# Side-chain changes in a minibinder against a putative metallo-hydrolase

The target was a putative metallo-hydrolase from Bacteroidota.

Target sequence: MELKTFYFNALRTCCYLVYDQTGHCIIIDPGCFGHTEEQRLAGYILNNNLNPLYIVNTHCHFDHLMGLGFVRKTFNIPFRMHPLEIENLKRAANYAQLFGFYMIQPGSDYTALSDGEVLTFGNSELKVIHTPGHSPGSVCLYDTKGDVLFTGDLLFAGSVGRTDLPGGDYDQLMDSLSKKIGVLPHQTRIYPGHGPSSTLADEFAVNPYLQHLV

Starting minibinder: MREFLKKLSDEELKEYAREEAKEVLEYIKEHGYDDDDDEDDELKKMLSNLREATYYAMYRFHKKM

In silico complex, binder last:
Amino acid sequence: MELKTFYFNALRTCCYLVYDQTGHCIIIDPGCFGHTEEQRLAGYILNNNLNPLYIVNTHCHFDHLMGLGFVRKTFNIPFRMHPLEIENLKRAANYAQLFGFYMIQPGSDYTALSDGEVLTFGNSELKVIHTPGHSPGSVCLYDTKGDVLFTGDLLFAGSVGRTDLPGGDYDQLMDSLSKKIGVLPHQTRIYPGHGPSSTLADEFAVNPYLQHLV
Amino acid sequence: MREFLKKLSDEELKEYAREEAKEVLEYIKEHGYDDDDDEDDELKKMLSNLREATYYAMYRFHKKM
Repeated sequence: MELKTFYFNALRTCCYLVYDQTGHCIIIDPGCFGHTEEQRLAGYILNNNLNPLYIVNTHCHFDHLMGLGFVRKTFNIPFRMHPLEIENLKRAANYAQLFGFYMIQPGSDYTALSDGEVLTFGNSELKVIHTPGHSPGSVCLYDTKGDVLFTGDLLFAGSVGRTDLPGGDYDQLMDSLSKKIGVLPHQTRIYPGHGPSSTLADEFAVNPYLQHLV
Repeated sequence: MREFLKKLSDEELKEYAREEAKEVLEYIKEHGYDDDDDEDDELKKMLSNLREATYYAMYRFHKKM
């Protein structure tokens, strides 16, 4: 399984393009904003002869989906999210506009993610783990073979997702971290929605927000 | 920063966040940070300020709906 990280929009939101030797890929959290960033994403896909199968979002805060309309139109592929993100999806352009970000409100059509569902592309798989707390429908995506975890805004290098936005819940965040993420192999590498990659071992050892969970 | 943001009107908060976003984008362009920005402490500070302003505005806007 191969991974390309893009940092998109003014919030430097991570977009992950995940593919394998078949050239089939998925697009995680397409935050591309404006022509230059849209062309960086599309250009990489074309230059590497990749075949995008679908979009999957860890959650639907506006900075994680600013490029959703572009990707959907350009590649004619379905969009996957947890159903509890529907209010975030519907309000995305309104939230973006508050900060001078003009984005086209994407259509609200989606194919539901379910907890425990296995997403496939080429010969690769990602398991959906429902991890509410930062948002009600936040999910992580776990590579069952390669010890890779896409954490969205649940867990960052040195921090955790905030829980004071609409639909956030601190107790849910801590339960998700302890009961669903803390039980994974400690060498698992995390790829968050913002900032650098890390490992679960490092985060449970030194992340100030996780010290009481060890 | 949160106390400062609480004092802004809705229009002032929008303008503050817009200006912060412009500054981040200009800074990234000047430094050529397409894919490698995790060691720049100034960028980290700018992003922290922008994220706080953006998410506070999301919170405030949502409560008025």

All structures and binding outcomes here were computed, and none was measured.

(1) With alanine in place of Val24 and glutamate in place of Tyr33, the binder was less likely to bind, by the model, than the starting design, which remained the template. Val24 had rested against the target's Ala10, and Tyr33 had grazed its Arg12. No reliable complex emerged; lost nonpolar contact at position 24 was one possible cause.

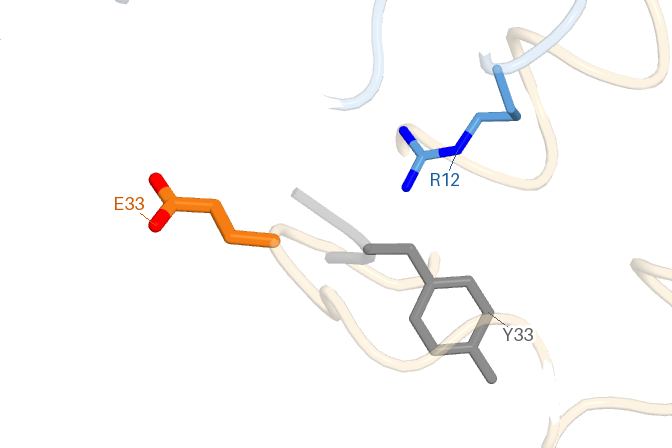
Glutamate (orange) in place of Tyr33 (gray), overlaid on the template's pose, with the target's Arg12 in blue. Each close-up shows one of several predicted models, with close polar atoms joined by dashes; the text goes by what most predictions agree on, which may be fewer bonds.

(2) Glycine in place of Arg2 and tyrosine in place of Arg51 left predicted affinity about the same, and the template stood. Glycine gave up a salt bridge to the target's Asp164 but also removed a positive charge near its Arg162, effects that may have cancelled. Tyr51 kept the contact and backbone hydrogen bond with the target's Leu11 while losing its His194, which suggested that the latter contact was dispensable here.

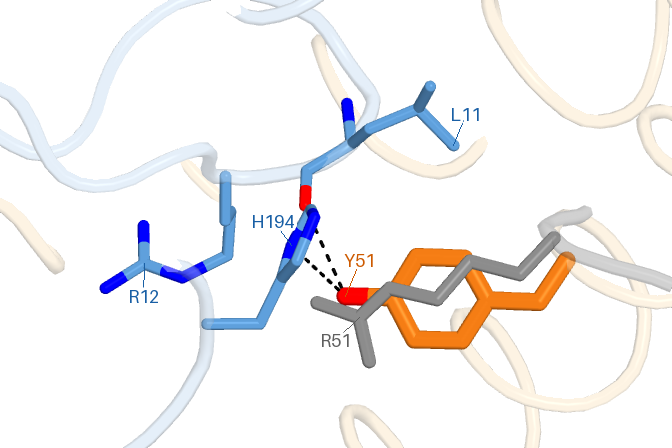
Tyrosine in place of Arg51, with the target's Leu11, Arg12 and His194.

(3) Glutamate in place of Ala57, with tyrosine in place of His62, was expected to hurt. Ala57 had lain against the target's Phe99, and His62 had hydrogen-bonded to its Arg91 and Tyr95. The design could not be placed reliably and was dropped; a carboxylate beside a phenyl ring, shielded from water, was a plausible liability.

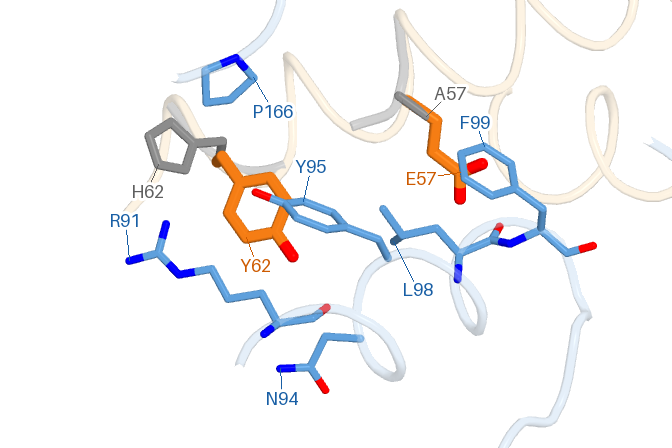
Tyrosine in place of His62 and glutamate in place of Ala57, overlaid on the template's pose near the target's Arg91, Tyr95 and Phe99.

(4) Glutamate in place of Leu25 and isoleucine in place of Ala53 were expected to reduce affinity and were not kept. Leu25 had covered the target's Ala10, while Ala53 had just reached its Phe99. Charge on a nonpolar contact or crowding by isoleucine could have been responsible, but no dependable structure distinguished them.

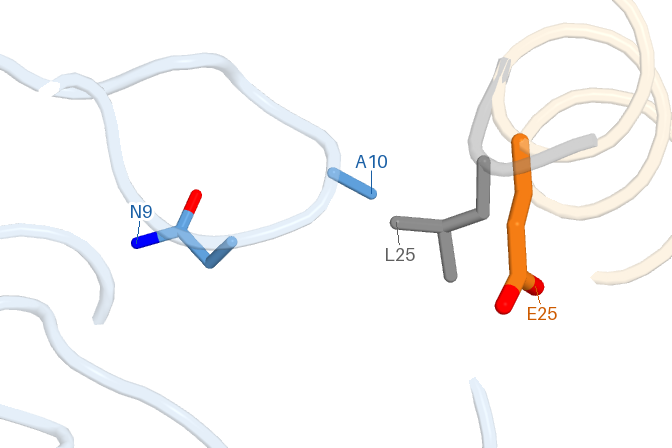
Glutamate in place of Leu25, with the target's Asn9 and Ala10.

(5) A design with leucine in place of Asp34, phenylalanine in place of Leu50 and serine in place of Ala57 was less likely to bind, by the model, and was set aside. Asp34 had made backbone hydrogen bonds with the target's Arg12 and Arg40, Leu50 had met its Ala10 and Leu11, and Ala57 its Phe99. The new arrangement was uncertain, though bulk or polarity may have disturbed the nonpolar contacts.

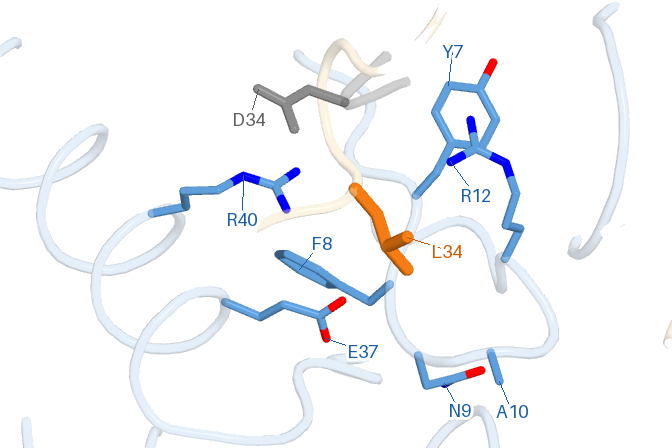
Leucine in place of Asp34, with target residues including Tyr7, Arg12 and Arg40.

(6) Methionine in place of Ala21, serine in place of Leu25 and tryptophan in place of Tyr55 were together expected to hurt, leaving the template unchanged. The original residues had contacted, respectively, the target's Phe101, its Ala10, and its Arg162 and Leu165. No convincing complex formed, and as in design 4, a polar residue at position 25 was one suspect.

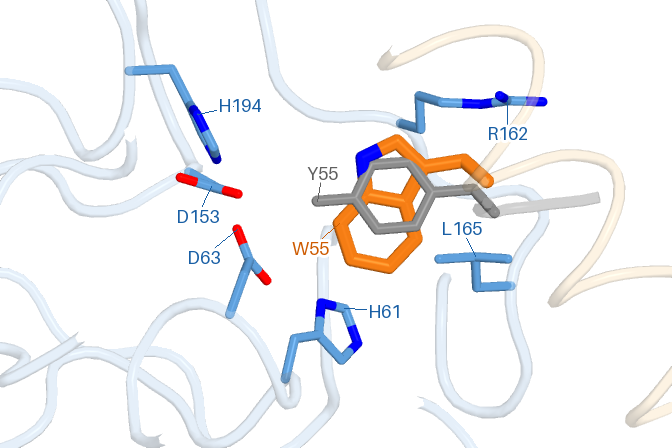
Tryptophan in place of Tyr55, with target residues including Arg162, Leu165 and His194.

(7) Glutamate in place of Ile28 and leucine in place of Arg51 were expected to reduce affinity, and neither was retained. Ile28 had leaned on the target's Arg12, and Arg51 had hydrogen-bonded to its Leu11 backbone and His194. A leucine side chain could supply neither bond, a possible cost, although the new pose was unresolved.

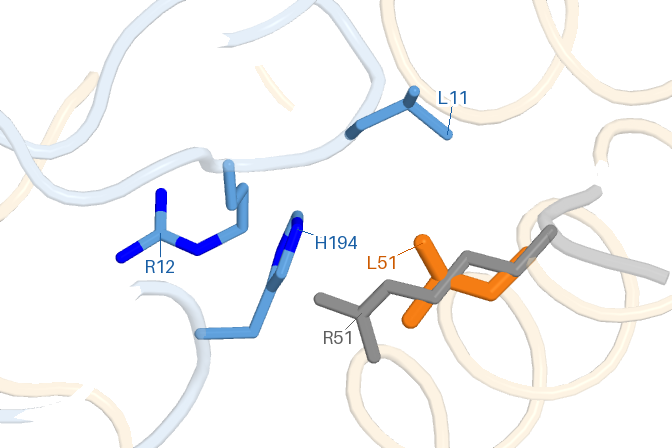
Leucine in place of Arg51, with the target's Leu11, Arg12 and His194.

(8) Phenylalanine in place of Leu50 and glutamine in place of Met58 made binding less likely, by the model, so the template stayed. Leu50 had fitted against the target's Ala10 and Leu11, and Met58 among its Phe62, Tyr95 and Phe99. A polar amide probably suited those rings poorly, but no trustworthy pose resulted, and Phe50 had also featured in design 5.

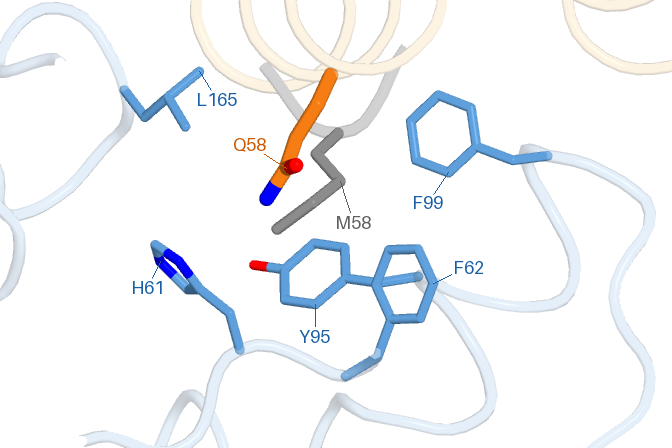
Glutamine in place of Met58, with target residues including Phe62, Tyr95 and Phe99.

(9) The pairing of leucine in place of Val24 with glutamate in place of Met65 was expected to hurt and was discarded. Val24 had touched the target's Ala10, and Met65 its Arg91. Glutamate might have complemented that arginine, so the old contacts gave no clear explanation, and new ones could not be assigned.

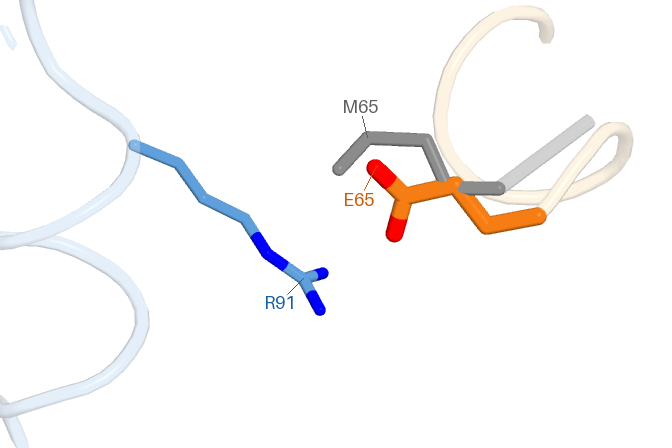
Glutamate in place of Met65, overlaid on the template's pose beside the target's Arg91.

(10) Leucine in place of Lys14 and glutamate in place of Asp34 were expected to enhance affinity greatly, and this design became the template. Lys14 had contacted the target's Leu98; Leu14 reached its Phe99 too, plausibly covering that hydrophobic patch better. Glu34 kept the backbone hydrogen bond to the target's Arg40 but not to its Arg12, which instead gained a salt bridge from the binder's Glu39 and contact with the binder's Leu43. The binder's Asp35 lost its bridge to the target's Lys4. Neither change could be credited alone.

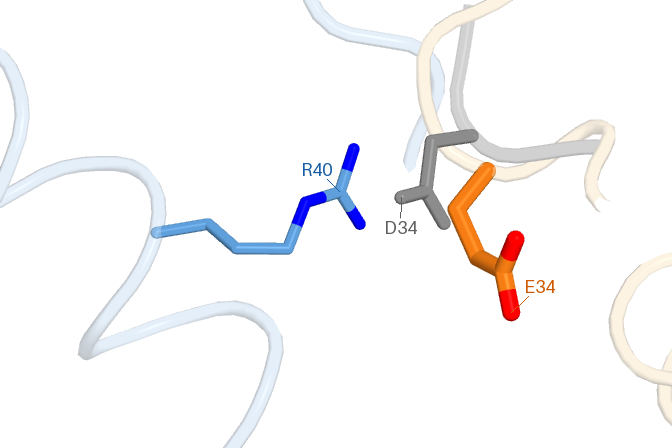
Glutamate in place of Asp34, with the target's Arg40.

(11) Tyrosine in place of His62 and valine in place of Met65 were expected to help, and both were carried forward. In the current template, His62 had met only the target's Pro166; Tyr62 also lay against its Arg91 and hydrogen-bonded to it. Met65 had met the target's Tyr95, whereas Val65 added Arg91, Asn94 and Leu98. Wider coverage of this target helix probably explained the gain, and hinted that Glu57 had been the burden in design 3.

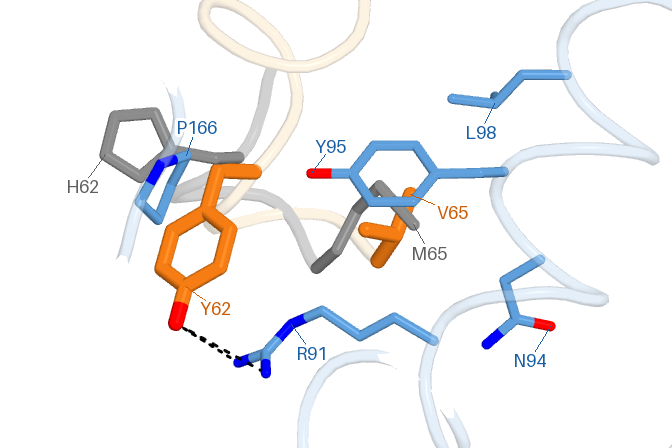
Valine in place of Met65 and tyrosine in place of His62, with the target's Arg91, Asn94, Tyr95, Leu98 and Pro166.

(12) With leucine in place of Tyr33, serine in place of Asp36 and asparagine in place of Tyr59, the design was more likely to bind, by the model, and became the template. Positions 33 and 36 kept their backbone hydrogen bonds to the target's Arg12. Tyr59 had only skimmed the target's Asp164 and Leu165, but Asn59 hydrogen-bonded to the former's backbone and rested on the latter, which the binder's Tyr55 also regained. The compact amide was a likely contributor, though it was not tested alone.

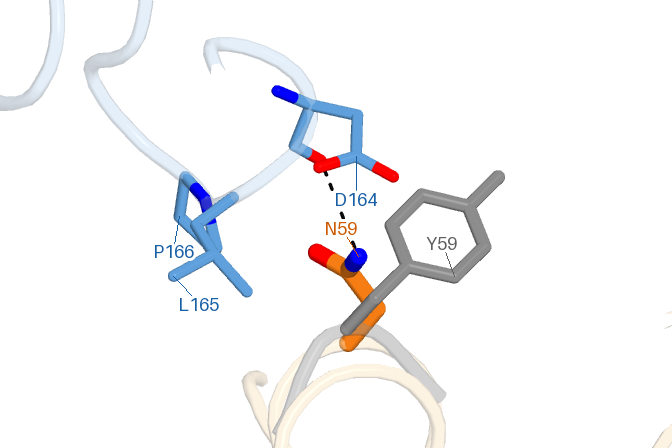
Asparagine in place of Tyr59, with the target's Asp164, Leu165 and Pro166.

(13) Glutamine in place of Asp35, glutamate in place of Asp37 and tyrosine in place of Arg51 were expected to reduce affinity sharply and were rejected. Asp35 had formed a salt bridge with the target's Arg40, Asp37 had adjoined its Tyr7, and Arg51 had held its Leu11 and His194. No reliable pose was found. Since design 2 had tolerated Tyr51, suspicion fell on the loop changes, although the template had since altered.

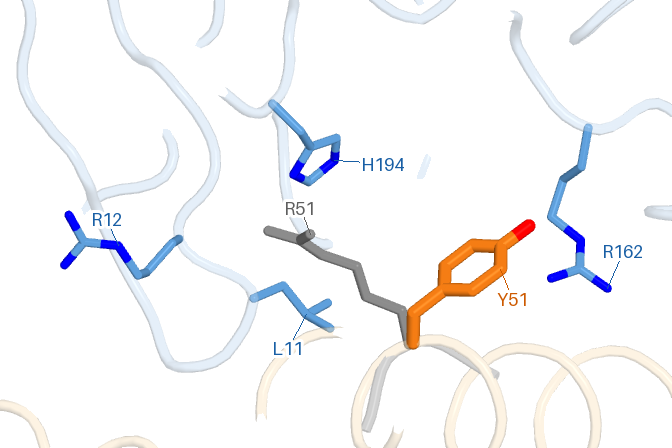
Tyrosine in place of Arg51, overlaid on the template's pose with the target's Leu11, Arg12, Arg162 and His194.

(14) Lysine in place of Arg2 and glycine in place of Asn59 made little difference to expected affinity and were not adopted. The salt bridge and backbone hydrogen bond to the target's Asp164 both disappeared. New contacts from the binder's Thr54, Tyr55 and Met58 to the target's Leu11, His194 and His61, respectively, may have compensated.

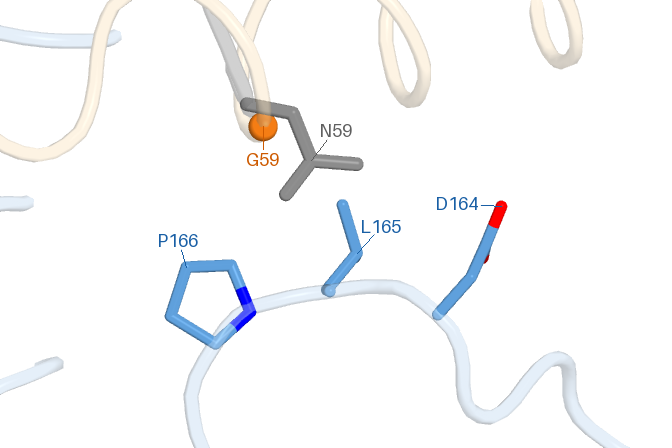
Glycine in place of Asn59, with the target's Asp164, Leu165 and Pro166.

(15) Tryptophan in place of both Leu33 and Asp37 made the design far less likely to bind, by the model, and the template was retained. Trp37 kept the contact with the target's Tyr7 and added its Gly195 and Pro196. However, the target's Arg12 lost its backbone hydrogen bonds with binder positions 33 and 36, its bridge to Glu39 and its contact with Leu43. The large rings apparently pulled the loop away from this arginine.

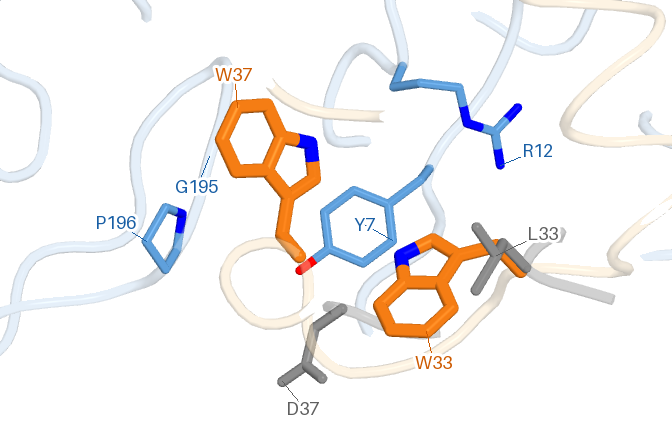
Tryptophan in place of Asp37 and Leu33, with the target's Tyr7, Arg12, Gly195 and Pro196.

(16) Glutamate in place of Leu43 and tryptophan in place of Glu52 were expected to hurt severely and were not kept. Leu43 had flanked the target's Arg12, and Glu52 had formed a salt bridge with its Arg162. Losing either the nonpolar contact or the charge pair could have mattered, but the complex was too uncertain to tell.

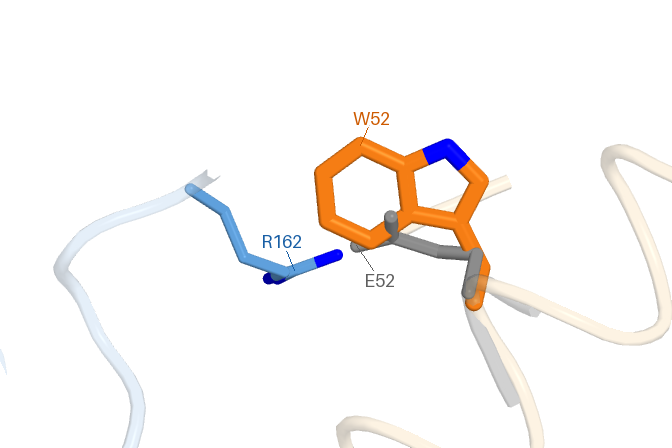
Tryptophan in place of Glu52, overlaid on the template's pose beside the target's Arg162.

(17) For valine in place of Ile28 with arginine in place of Met58, a large reduction in affinity was expected, and the template stood. Ile28 had abutted the target's Arg12, and Met58 its Phe62, Tyr95 and Phe99. No dependable pose emerged. Together with design 8, this suggested that the aromatic cluster disfavored polar side chains, although neither design isolated position 58.

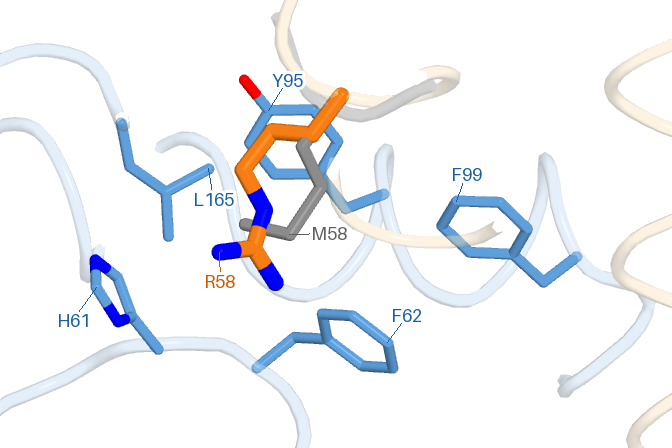
Arginine in place of Met58, overlaid on the template's pose near the target's Phe62, Tyr95 and Phe99.

(18) With serine in place of Ala21 and tyrosine in place of Leu43, binding was about as likely as before, by the model, and neither change was adopted. Ser21, like alanine, only brushed the target's Ala10 and Phe101. Tyr43 exchanged leucine's packing against the target's Arg12 for a hydrogen bond, perhaps offsetting the loss of the salt bridge from the binder's Glu39.

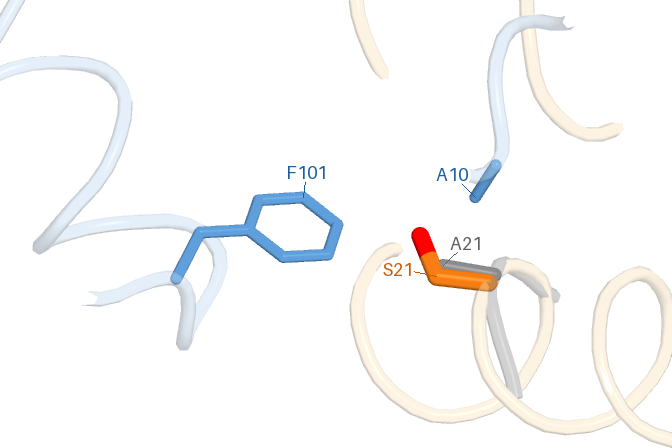
Serine in place of Ala21, with the target's Ala10 and Phe101.

Design 12 was the best overall, with a confidently predicted interface, and by the model it was far more likely to bind than the start. It carried Leu14, Leu33, Glu34, Ser36, Asn59, Tyr62 and Val65.

Final sequence: MREFLKKLSDEELLEYAREEAKEVLEYIKEHGLEDSDDEDDELKKMLSNLREATYYAMNRFYKKV

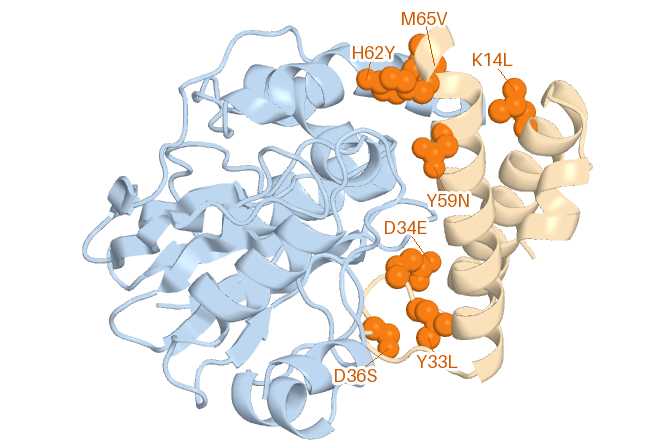
The final complex, with the target pale blue, the binder pale orange and side chains that differ from the start as orange spheres.

The predictions favored a largely nonpolar face over the target's Phe62, Tyr95, Leu98 and Phe99, supplied by the binder's Leu14, Thr54, Met58, Phe61 and Val65, with small alanines at 17 and 57. They likewise favored aliphatic side chains at binder positions 24, 25, 47 and 50 against the target's Ala10 and Leu11. The target's arginines were best met by polar partners from the binder: loop backbone hydrogen bonds for Arg12, Asp35 for Arg40, Tyr62 for Arg91 and Glu52 for Arg162. Binder positions 2 and 59 appeared more tolerant. With the caution that changes were always made in combination, the predictions argued against polar or charged residues at 25, 57 and 58, phenylalanine at 50, removal of the acids at 35 and 52, and bulky loop residues that loosened the hold on the target's Arg12.